The target is the EthD domain-containing protein from Paraburkholderia sacchari.

Target sequence: MFTAVILMKRKDGTTREEFLDYYRDRHGPLMVTLMKDKGLVSYEHFPLNLDAYPGLHLSPEAKEWDAVSIYTYESQQKCEECWSIPEVIVDSQNFMNQTTMITIPVDRRMVFP

Starting nanobody, numbered sequentially along the chain: QVQLVESGGGLVQPRGSLRLSCAASGFEVRLFLMSWYRQAPGKEREMVSTIEAGDGSTNYSDSVKGRFTISRDNAKNTVYLHMNSLKPEDTAVYYCNAEMMMFSPWGQGTQVTVSS

Structure prediction before any mutation:
């Protein structure tokens, strides 16, 4: 298993609403279509909604980001193959800032449930 | 499977020429920044040349500018380094690299030796 956490910012010149709508309605379903038979095990969206939690102590750095994705693949090789698909690259550029994207490989651990 | 395989290295006399090839599989070279690096014994790996995704804008280190040319053949999914006016200082292992969205794969390298 290979799991990666992706931090992303919206494409310059777009609103947060435009970004989150594209992410939910267009990008997410497309990634599933392209990857589900190519070693994708799970794919989770974590749109940030920092203003919805009044009184919560937030690091200033959290406000720089718009969403987190978590992808799990059967292997690192399968992840590399999926992210080499031209349509994955093109569609990512339609709604997010590709140059500031952060990829963090992680060891997934279920502590509860 | 994503792979980069370099070839075309060898022994050449000073002022000679070589063409290195970087054959890519598992992705399209036109979509990413492709680079040649080299590493001489006891030295750090250094950038030699780059070719940009899309329009194919090129860059060169000062040590090779005017002597080396990077090119890309999208139909063959291959990047080339044409090396002219070779010097003993060009002796190194030459590596191909792609800067992809989530990772930057490297080839295993090809040895270029310029006899003195």
């Amino acid at each position: 298993m290979f799991t990666a956490v992706i931090l992303m910012k919206r494409k310059d010149g777009t609103t947060r609403e435009e970004f989150l709508d594209y992410y939910r309605d267009r990008h997410g379903p497309l990634m599933v279509t392209l990857m589900k038979d190519k070693g994708l095990v799970s794919y989770e969206h974590f749109p940030l909604n920092l203003d919805a939690y009044p009184g919560l102590h937030l690091s200033p750095e959290a406000k720089e980001w718009d969403a987190v994705s978590i992808y799990t693949y059967e292997s690192q090789q399968k992840c590399e193959e999926c992210w080499s698909i031209p349509e994955v690259i093109v569609d990512s550029q339609n709604f997010m800032n590709q140059t500031t994207m952060i990829t963090i490989p992680v060891d997934r651990r279920m502590v509860f449930p | 499977q994503v792979q980069l395989v370099e070839s075309g290295g060898g022994l050449v006399q000073p002022r000679g020429s070589l063409r290195l090839s970087c054959a890519a599989s598992g992705f399209e070279v036109r979509l990413f920044l492709m680079s040649w690096y080299r590493q001489a014994p006891g030295k750090e790996r250094e950038m030699v040349s780059t070719i940009e995704a899309g329009d194919g804008s090129t860059n060169y280190s000062d040590s090779v500018k005017g002597r080396f040319t990077i090119s890309r053949d999208n139909a063959k999914n291959t990047v080339y380094l044409h090396m002219n006016s070779l010097k003993p200082e060009d002796t190194a292992v030459y590596y191909c690299n792609a800067e992809m969205m989530m990772f930057s794969p490297w080839g295993q390298g090809t040895q270029v030796t310029v006899s003195s």

All structures and changes in binding described here are computed predictions, and none has been measured.

## Round 1: Phe103Lys

Phe103Lys, in the binder's CDR3, ranks worse than the starting design. Phe103 rests against Glu80 in a target helix, whereas the lysine variant cannot be placed on the target with confidence. A positive charge might seem a natural partner for glutamate, but the ring's packing may matter more. The starting design remains the reference.

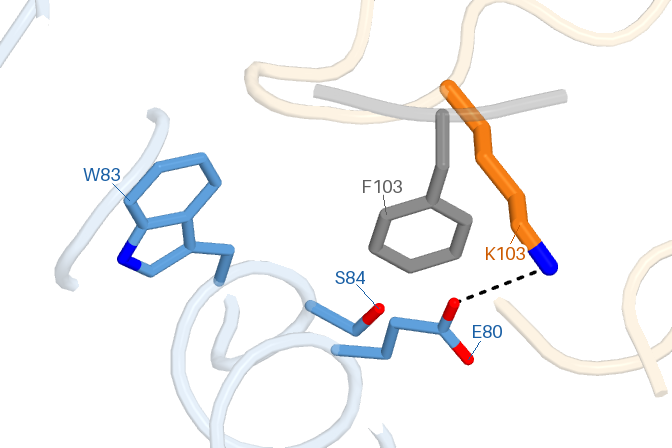
Phe103Lys near target Glu80, Trp83 and Ser84, with the old side chain gray, the new one orange and target residues blue. Dashes in these pictures mark polar contacts in a single prediction; the text follows the consensus of the predictions, so the two can differ.

## Round 2: Phe32Ser

With Phe32Ser in CDR1, the design ranks far better and becomes the reference. Phe32 lies against target Ile89, while the small serine has no lasting partner. Binder Met101 also loses touch with Ile89. These losses do not explain the gain, though the bulky, nonpolar phenyl ring may be an awkward fit here.

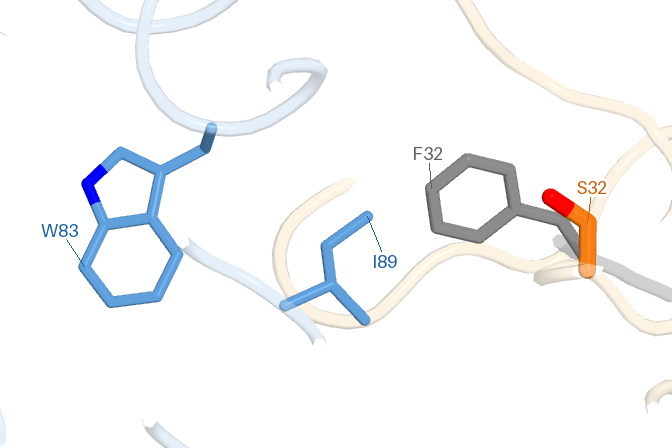
Phe32Ser with target Trp83 and Ile89.

## Round 3: Met100Phe

The CDR3 mutation Met100Phe ranks worse and is dropped. Methionine contacts target Ser84, and phenylalanine adds Trp83. Elsewhere, binder Val2 meets target Glu80, the backbone of binder Gly26 hydrogen-bonds to Ser84, and binder Leu31 reaches Val90. However, binder Met101 comes away from target Ser92, Met96 and Gln98. The rigid ring seems to shift the binder, trading its neighbor's packing for less useful contacts.

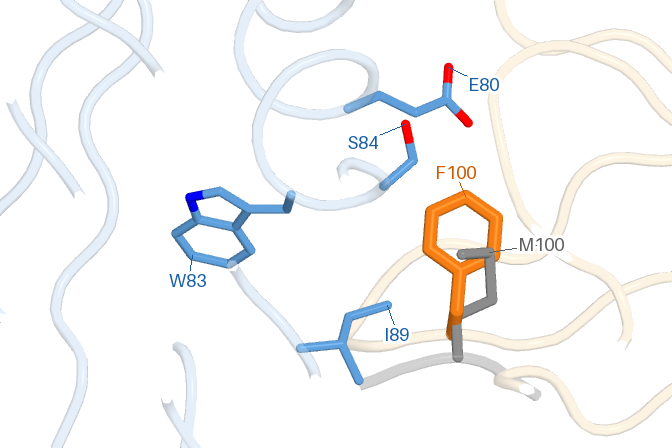
Met100Phe with target Glu80, Trp83, Ser84 and Ile89.

## Round 4: Ser32His + Glu99Asp

Together, Ser32His + Glu99Asp rank better, and both are carried forward. His32 settles against target Ile89, which serine did not reach. In CDR3, Asp99 grazes target Gln98, where glutamate had no stable contact.

Binder Leu31 gains packing on target Val90 and a backbone hydrogen bond to Gln93, and binder Met101 regains Ile89. Binder Glu28 and Met102 let go of target Pro86 and Thr103, respectively. Histidine may suit position 32 as a smaller, more polar ring than phenylalanine, but the credit cannot be divided between the mutations.

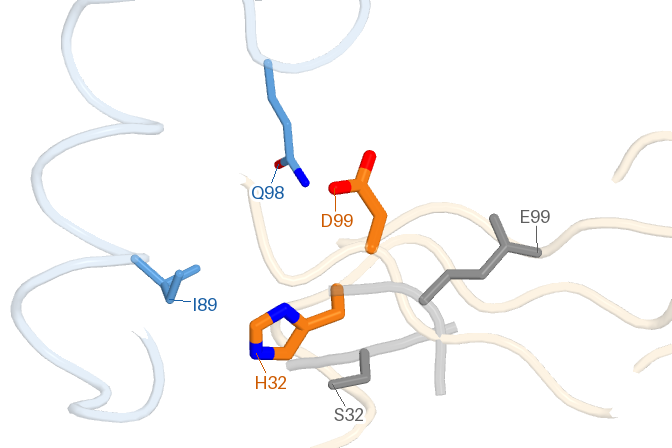
Ser32His + Glu99Asp with target Ile89 and Gln98.

## Round 5: Leu31Met

Leu31Met, in CDR1, ranks far worse, so leucine stays. Leu31 sits against target Pro86 and Val90, with its backbone bonded to Gln93. Methionine only brushes Pro86, Ile89 and Val90 and lacks that hydrogen bond, although binder Met102 picks up target Tyr71. Both side chains are hydrophobic, which suggests that leucine's branched shape is what suits this patch of helix.

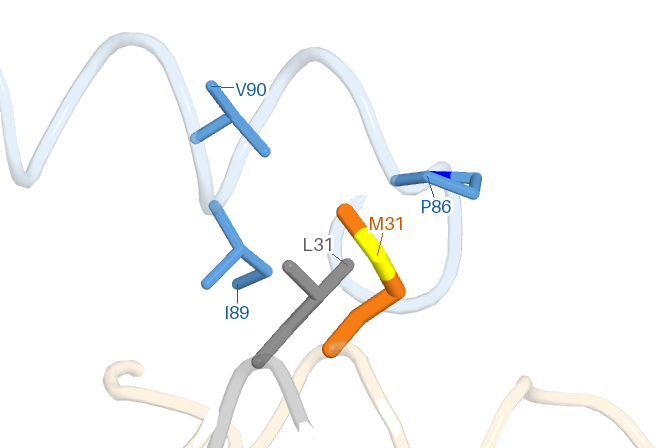
Leu31Met with target Pro86, Ile89 and Val90.

## Round 6: Leu33Tyr

Leu33Tyr gives a design that ranks better and takes over as the reference. Leucine at this CDR1 position makes no sustained contact, while tyrosine lies against target Gln98 and Thr99. Its longer reach and flat face probably let it cover this polar surface and widen the interface.

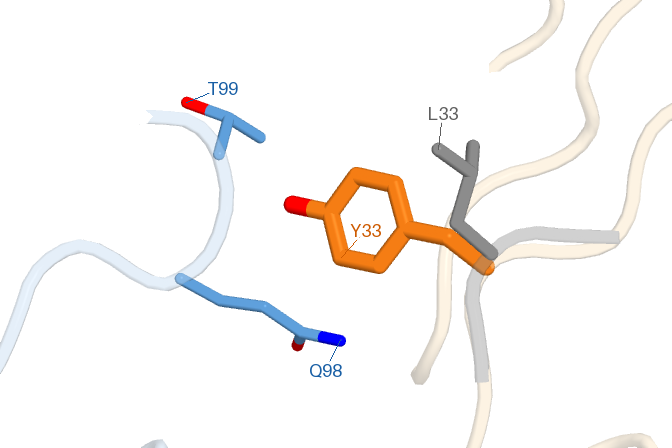
Leu33Tyr with target Gln98 and Thr99.

## Round 7: Asp99Gly

Asp99Gly ranks far worse and is discarded. In the current reference, Asp99 is closely engaged with target Gln98, packing against it and hydrogen-bonding through both backbone and side chain. With glycine, the predicted placement of the binder becomes uncertain. Removing the carboxylate and making the CDR3 backbone more flexible could both contribute.

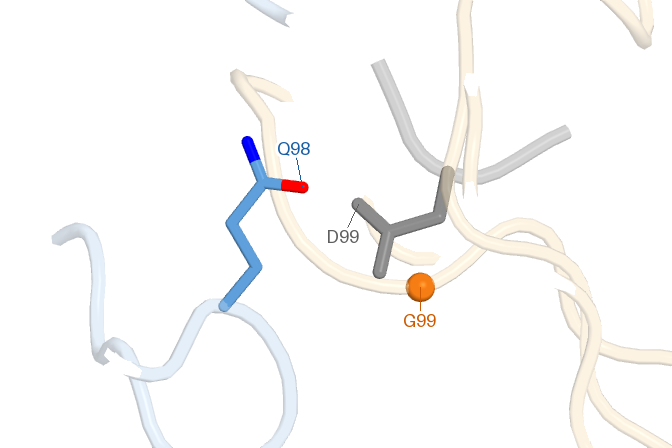
Asp99Gly with target Gln98.

## Round 8: Phe103Met

The design carrying Phe103Met ranks far worse, and the reference stands. Phe103 now touches target Trp83 as well as Glu80, but methionine keeps only Glu80. A flexible chain appears to be a poor substitute for a broad aromatic ring beside the tryptophan.

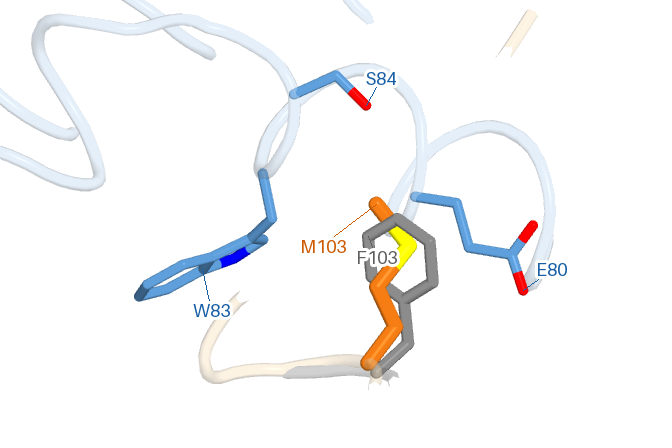
Phe103Met with target Glu80, Trp83 and Ser84.

## Round 9: Asp99Tyr

Asp99Tyr ranks far worse and is not kept. Tyrosine still packs against target Gln98, but a hydrogen bond to that residue's backbone replaces the bonds aspartate made. Binder Tyr33 loses target Gln98 and Thr99, and binder Leu31 loses its backbone bond to Gln93. The large ring plausibly crowds CDR1 away from the target.

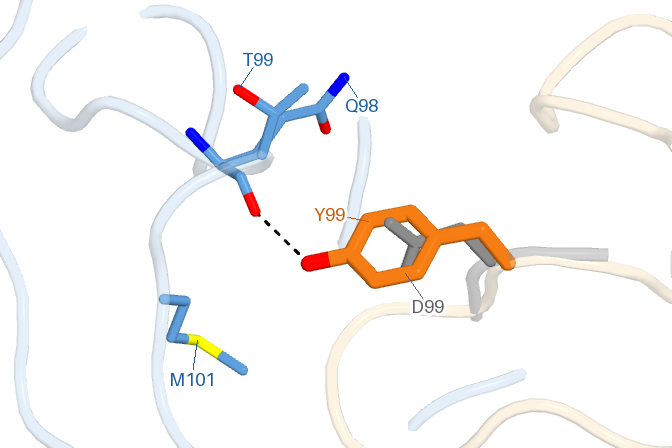
Asp99Tyr with target Gln98, Thr99 and Met101.

## Round 10: Tyr33His + Phe103His

The pair Tyr33His + Phe103His ranks far worse, and neither is retained. His33 fails to hold tyrosine's contacts with target Gln98 and Thr99. His103 stays on target Glu80 and adds a hydrogen bond to its backbone, but gives up Trp83. The smaller rings cover less of the target at both sites, so either mutation, or both, could be responsible.

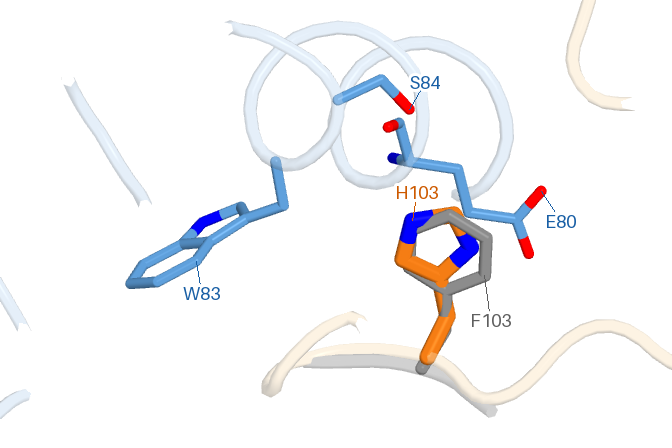
Phe103His with target Glu80, Trp83 and Ser84.

## Round 11: Asp99Thr

With Asp99Thr, the design ranks far worse, so aspartate remains. Threonine forms no steady contact in place of the hydrogen bonds and packing with target Gln98. Binder Phe103 gains target Cys79, but binder Tyr33 again leaves Gln98 and Thr99, and binder Leu31 loses its bond to Gln93. Since a small residue disturbs CDR1 much as tyrosine did, bulk is not the whole explanation. Aspartate's particular hydrogen bonds may help seat both loops.

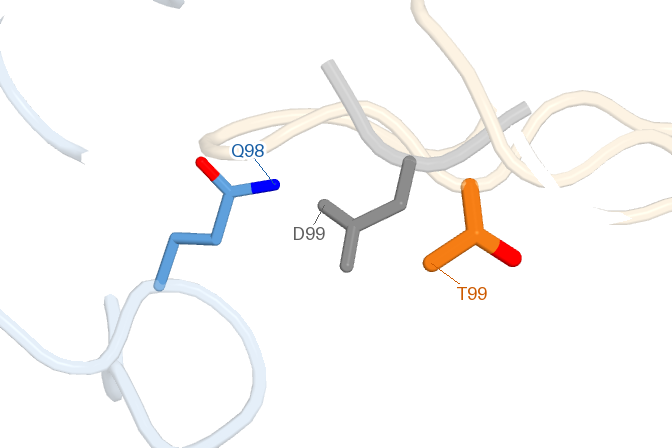
Asp99Thr with target Gln98.

## Round 12: Gly26Asp

Gly26Asp ranks about level with the reference and is not adopted. Gly26, in CDR1, only skims target Ser84, and aspartate finds no steady partner. The position seems peripheral enough for an added charge to make little difference.

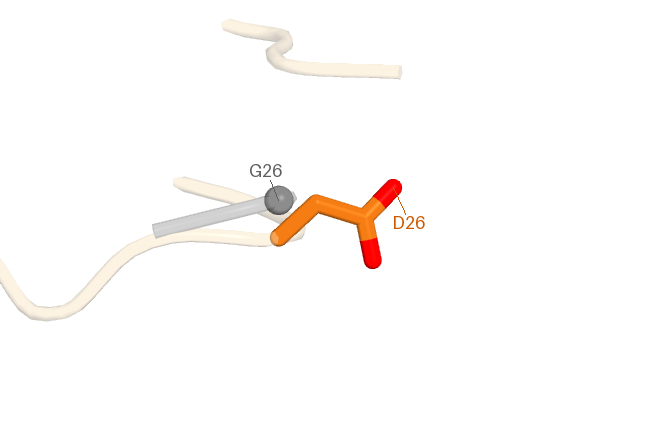
Gly26Asp, with no target residue close enough to be drawn.

## Round 13: Phe103Leu

Phe103Leu ranks far worse, leaving the reference unchanged. Like methionine, leucine keeps the contact with target Glu80 and loses Trp83. Hydrophobicity alone therefore looks insufficient, and the size and flatness of phenylalanine are the likelier requirement.

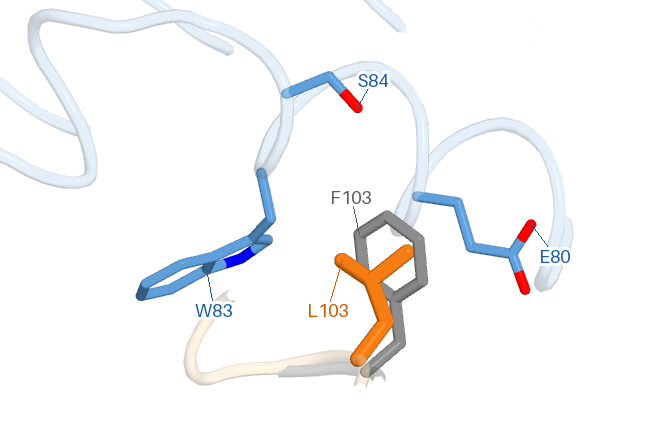
Phe103Leu with target Glu80, Trp83 and Ser84.

## Round 14: Tyr33Lys + Ala53Ile

Combining Tyr33Lys + Ala53Ile gives a design that ranks far worse and is set aside. Lys33 does not maintain tyrosine's packing on target Gln98 and Thr99. In CDR2, Ile53 presses against target Gln93, which alanine scarcely reaches. Losing the tyrosine is a plausible cause, but the isoleucine's own effect is unknown because it is not tested alone.

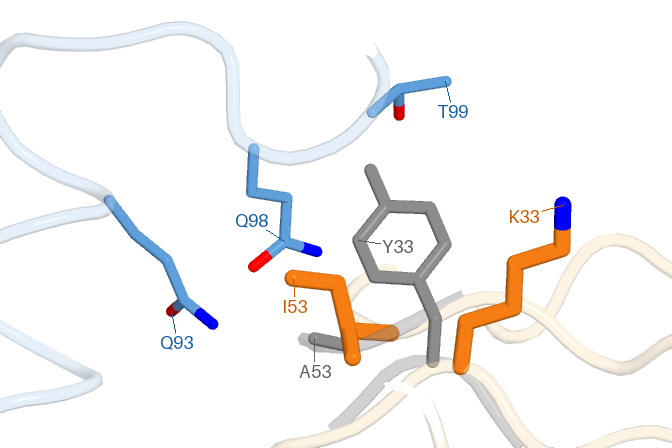
Tyr33Lys + Ala53Ile with target Gln93, Gln98 and Thr99.

## Round 15: Tyr33Arg

On its own, Tyr33Arg ranks worse, and tyrosine is kept. Arginine is long and has a flat tip, yet it makes no persistent contact where tyrosine covers target Gln98 and Thr99. Reach alone seems inadequate, and this uncharged pair offers no salt bridge to hold a flexible, positive side chain.

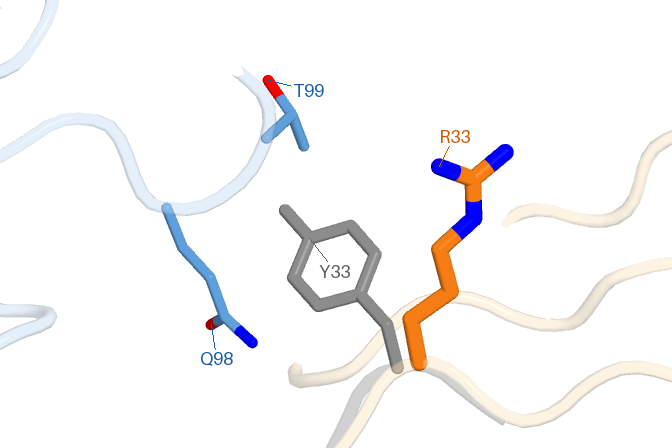
Tyr33Arg with target Gln98 and Thr99.

## Round 16: Leu31Gln + Tyr33Thr

Leu31Gln + Tyr33Thr ranks far worse and is rejected. In the reference, Leu31 engages target Pro86, Val90 and Gln93, and Tyr33 covers Gln98 and Thr99. The double mutant has no reliable predicted position on the target. Putting a polar amide on a hydrophobic patch and removing the aromatic ring could each hurt, but their effects cannot be separated.

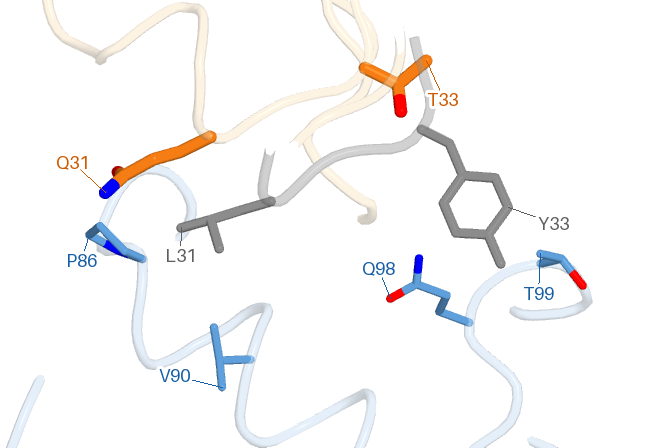
Leu31Gln + Tyr33Thr with target Pro86, Val90, Gln98 and Thr99.

## Final design

The best design is the reference from round 6, which differs from the start by Phe32His + Leu33Tyr + Glu99Asp. It ranks far better than the starting nanobody, and its interface is predicted with confidence.

Final sequence: QVQLVESGGGLVQPRGSLRLSCAASGFEVRLHYMSWYRQAPGKEREMVSTIEAGDGSTNYSDSVKGRFTISRDNAKNTVYLHMNSLKPEDTAVYYCNADMMMFSPWGQGTQVTVSS

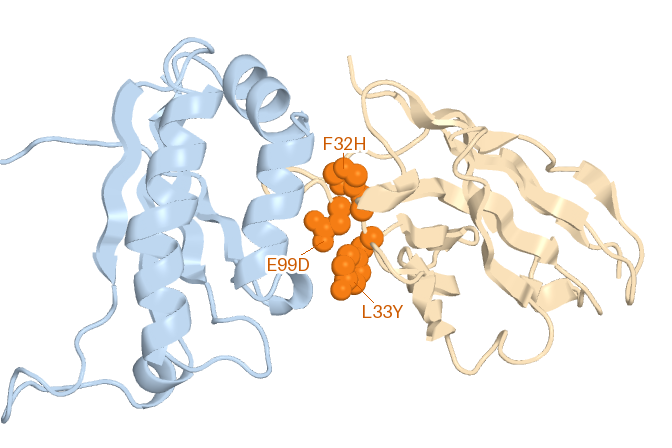
The whole final complex, with the target pale blue, the binder pale orange and the side chains that differ from the start as orange spheres.

## What the predictions favor

The modelled interface rests on binder positions 31 to 33 in CDR1 and 99 to 103 in CDR3, set mainly against the target's helices.

In CDR1, the predictions favor a branched, hydrophobic Leu31 on target Pro86 and Val90, with its backbone bonded to Gln93. Beside target Ile89, position 32 does far better as serine than as phenylalanine, and the best design has histidine, introduced together with Asp99. Position 33 favors tyrosine, the only residue tried there that covers target Gln98 and Thr99.

In CDR3, they favor a short, acidic Asp99 hydrogen-bonded to target Gln98, a flexible Met100 on Ser84, and an aromatic Phe103 against Glu80 and Trp83. Binder Met101 contacts target Trp83, Ile89, Ser92, Met96, Gln98 and Met101, while binder Met102 contacts Ile6, Cys79 and Trp83. These two methionines look central, but neither is mutated, so their preferences are untested.

The predictions argue against methionine at binder position 31, phenylalanine at 32 or 100, leucine or arginine at 33, glycine, threonine or tyrosine at 99, and lysine, methionine or leucine at 103. New contacts alone are a poor guide, since several variants that gain them while losing established ones rank worse.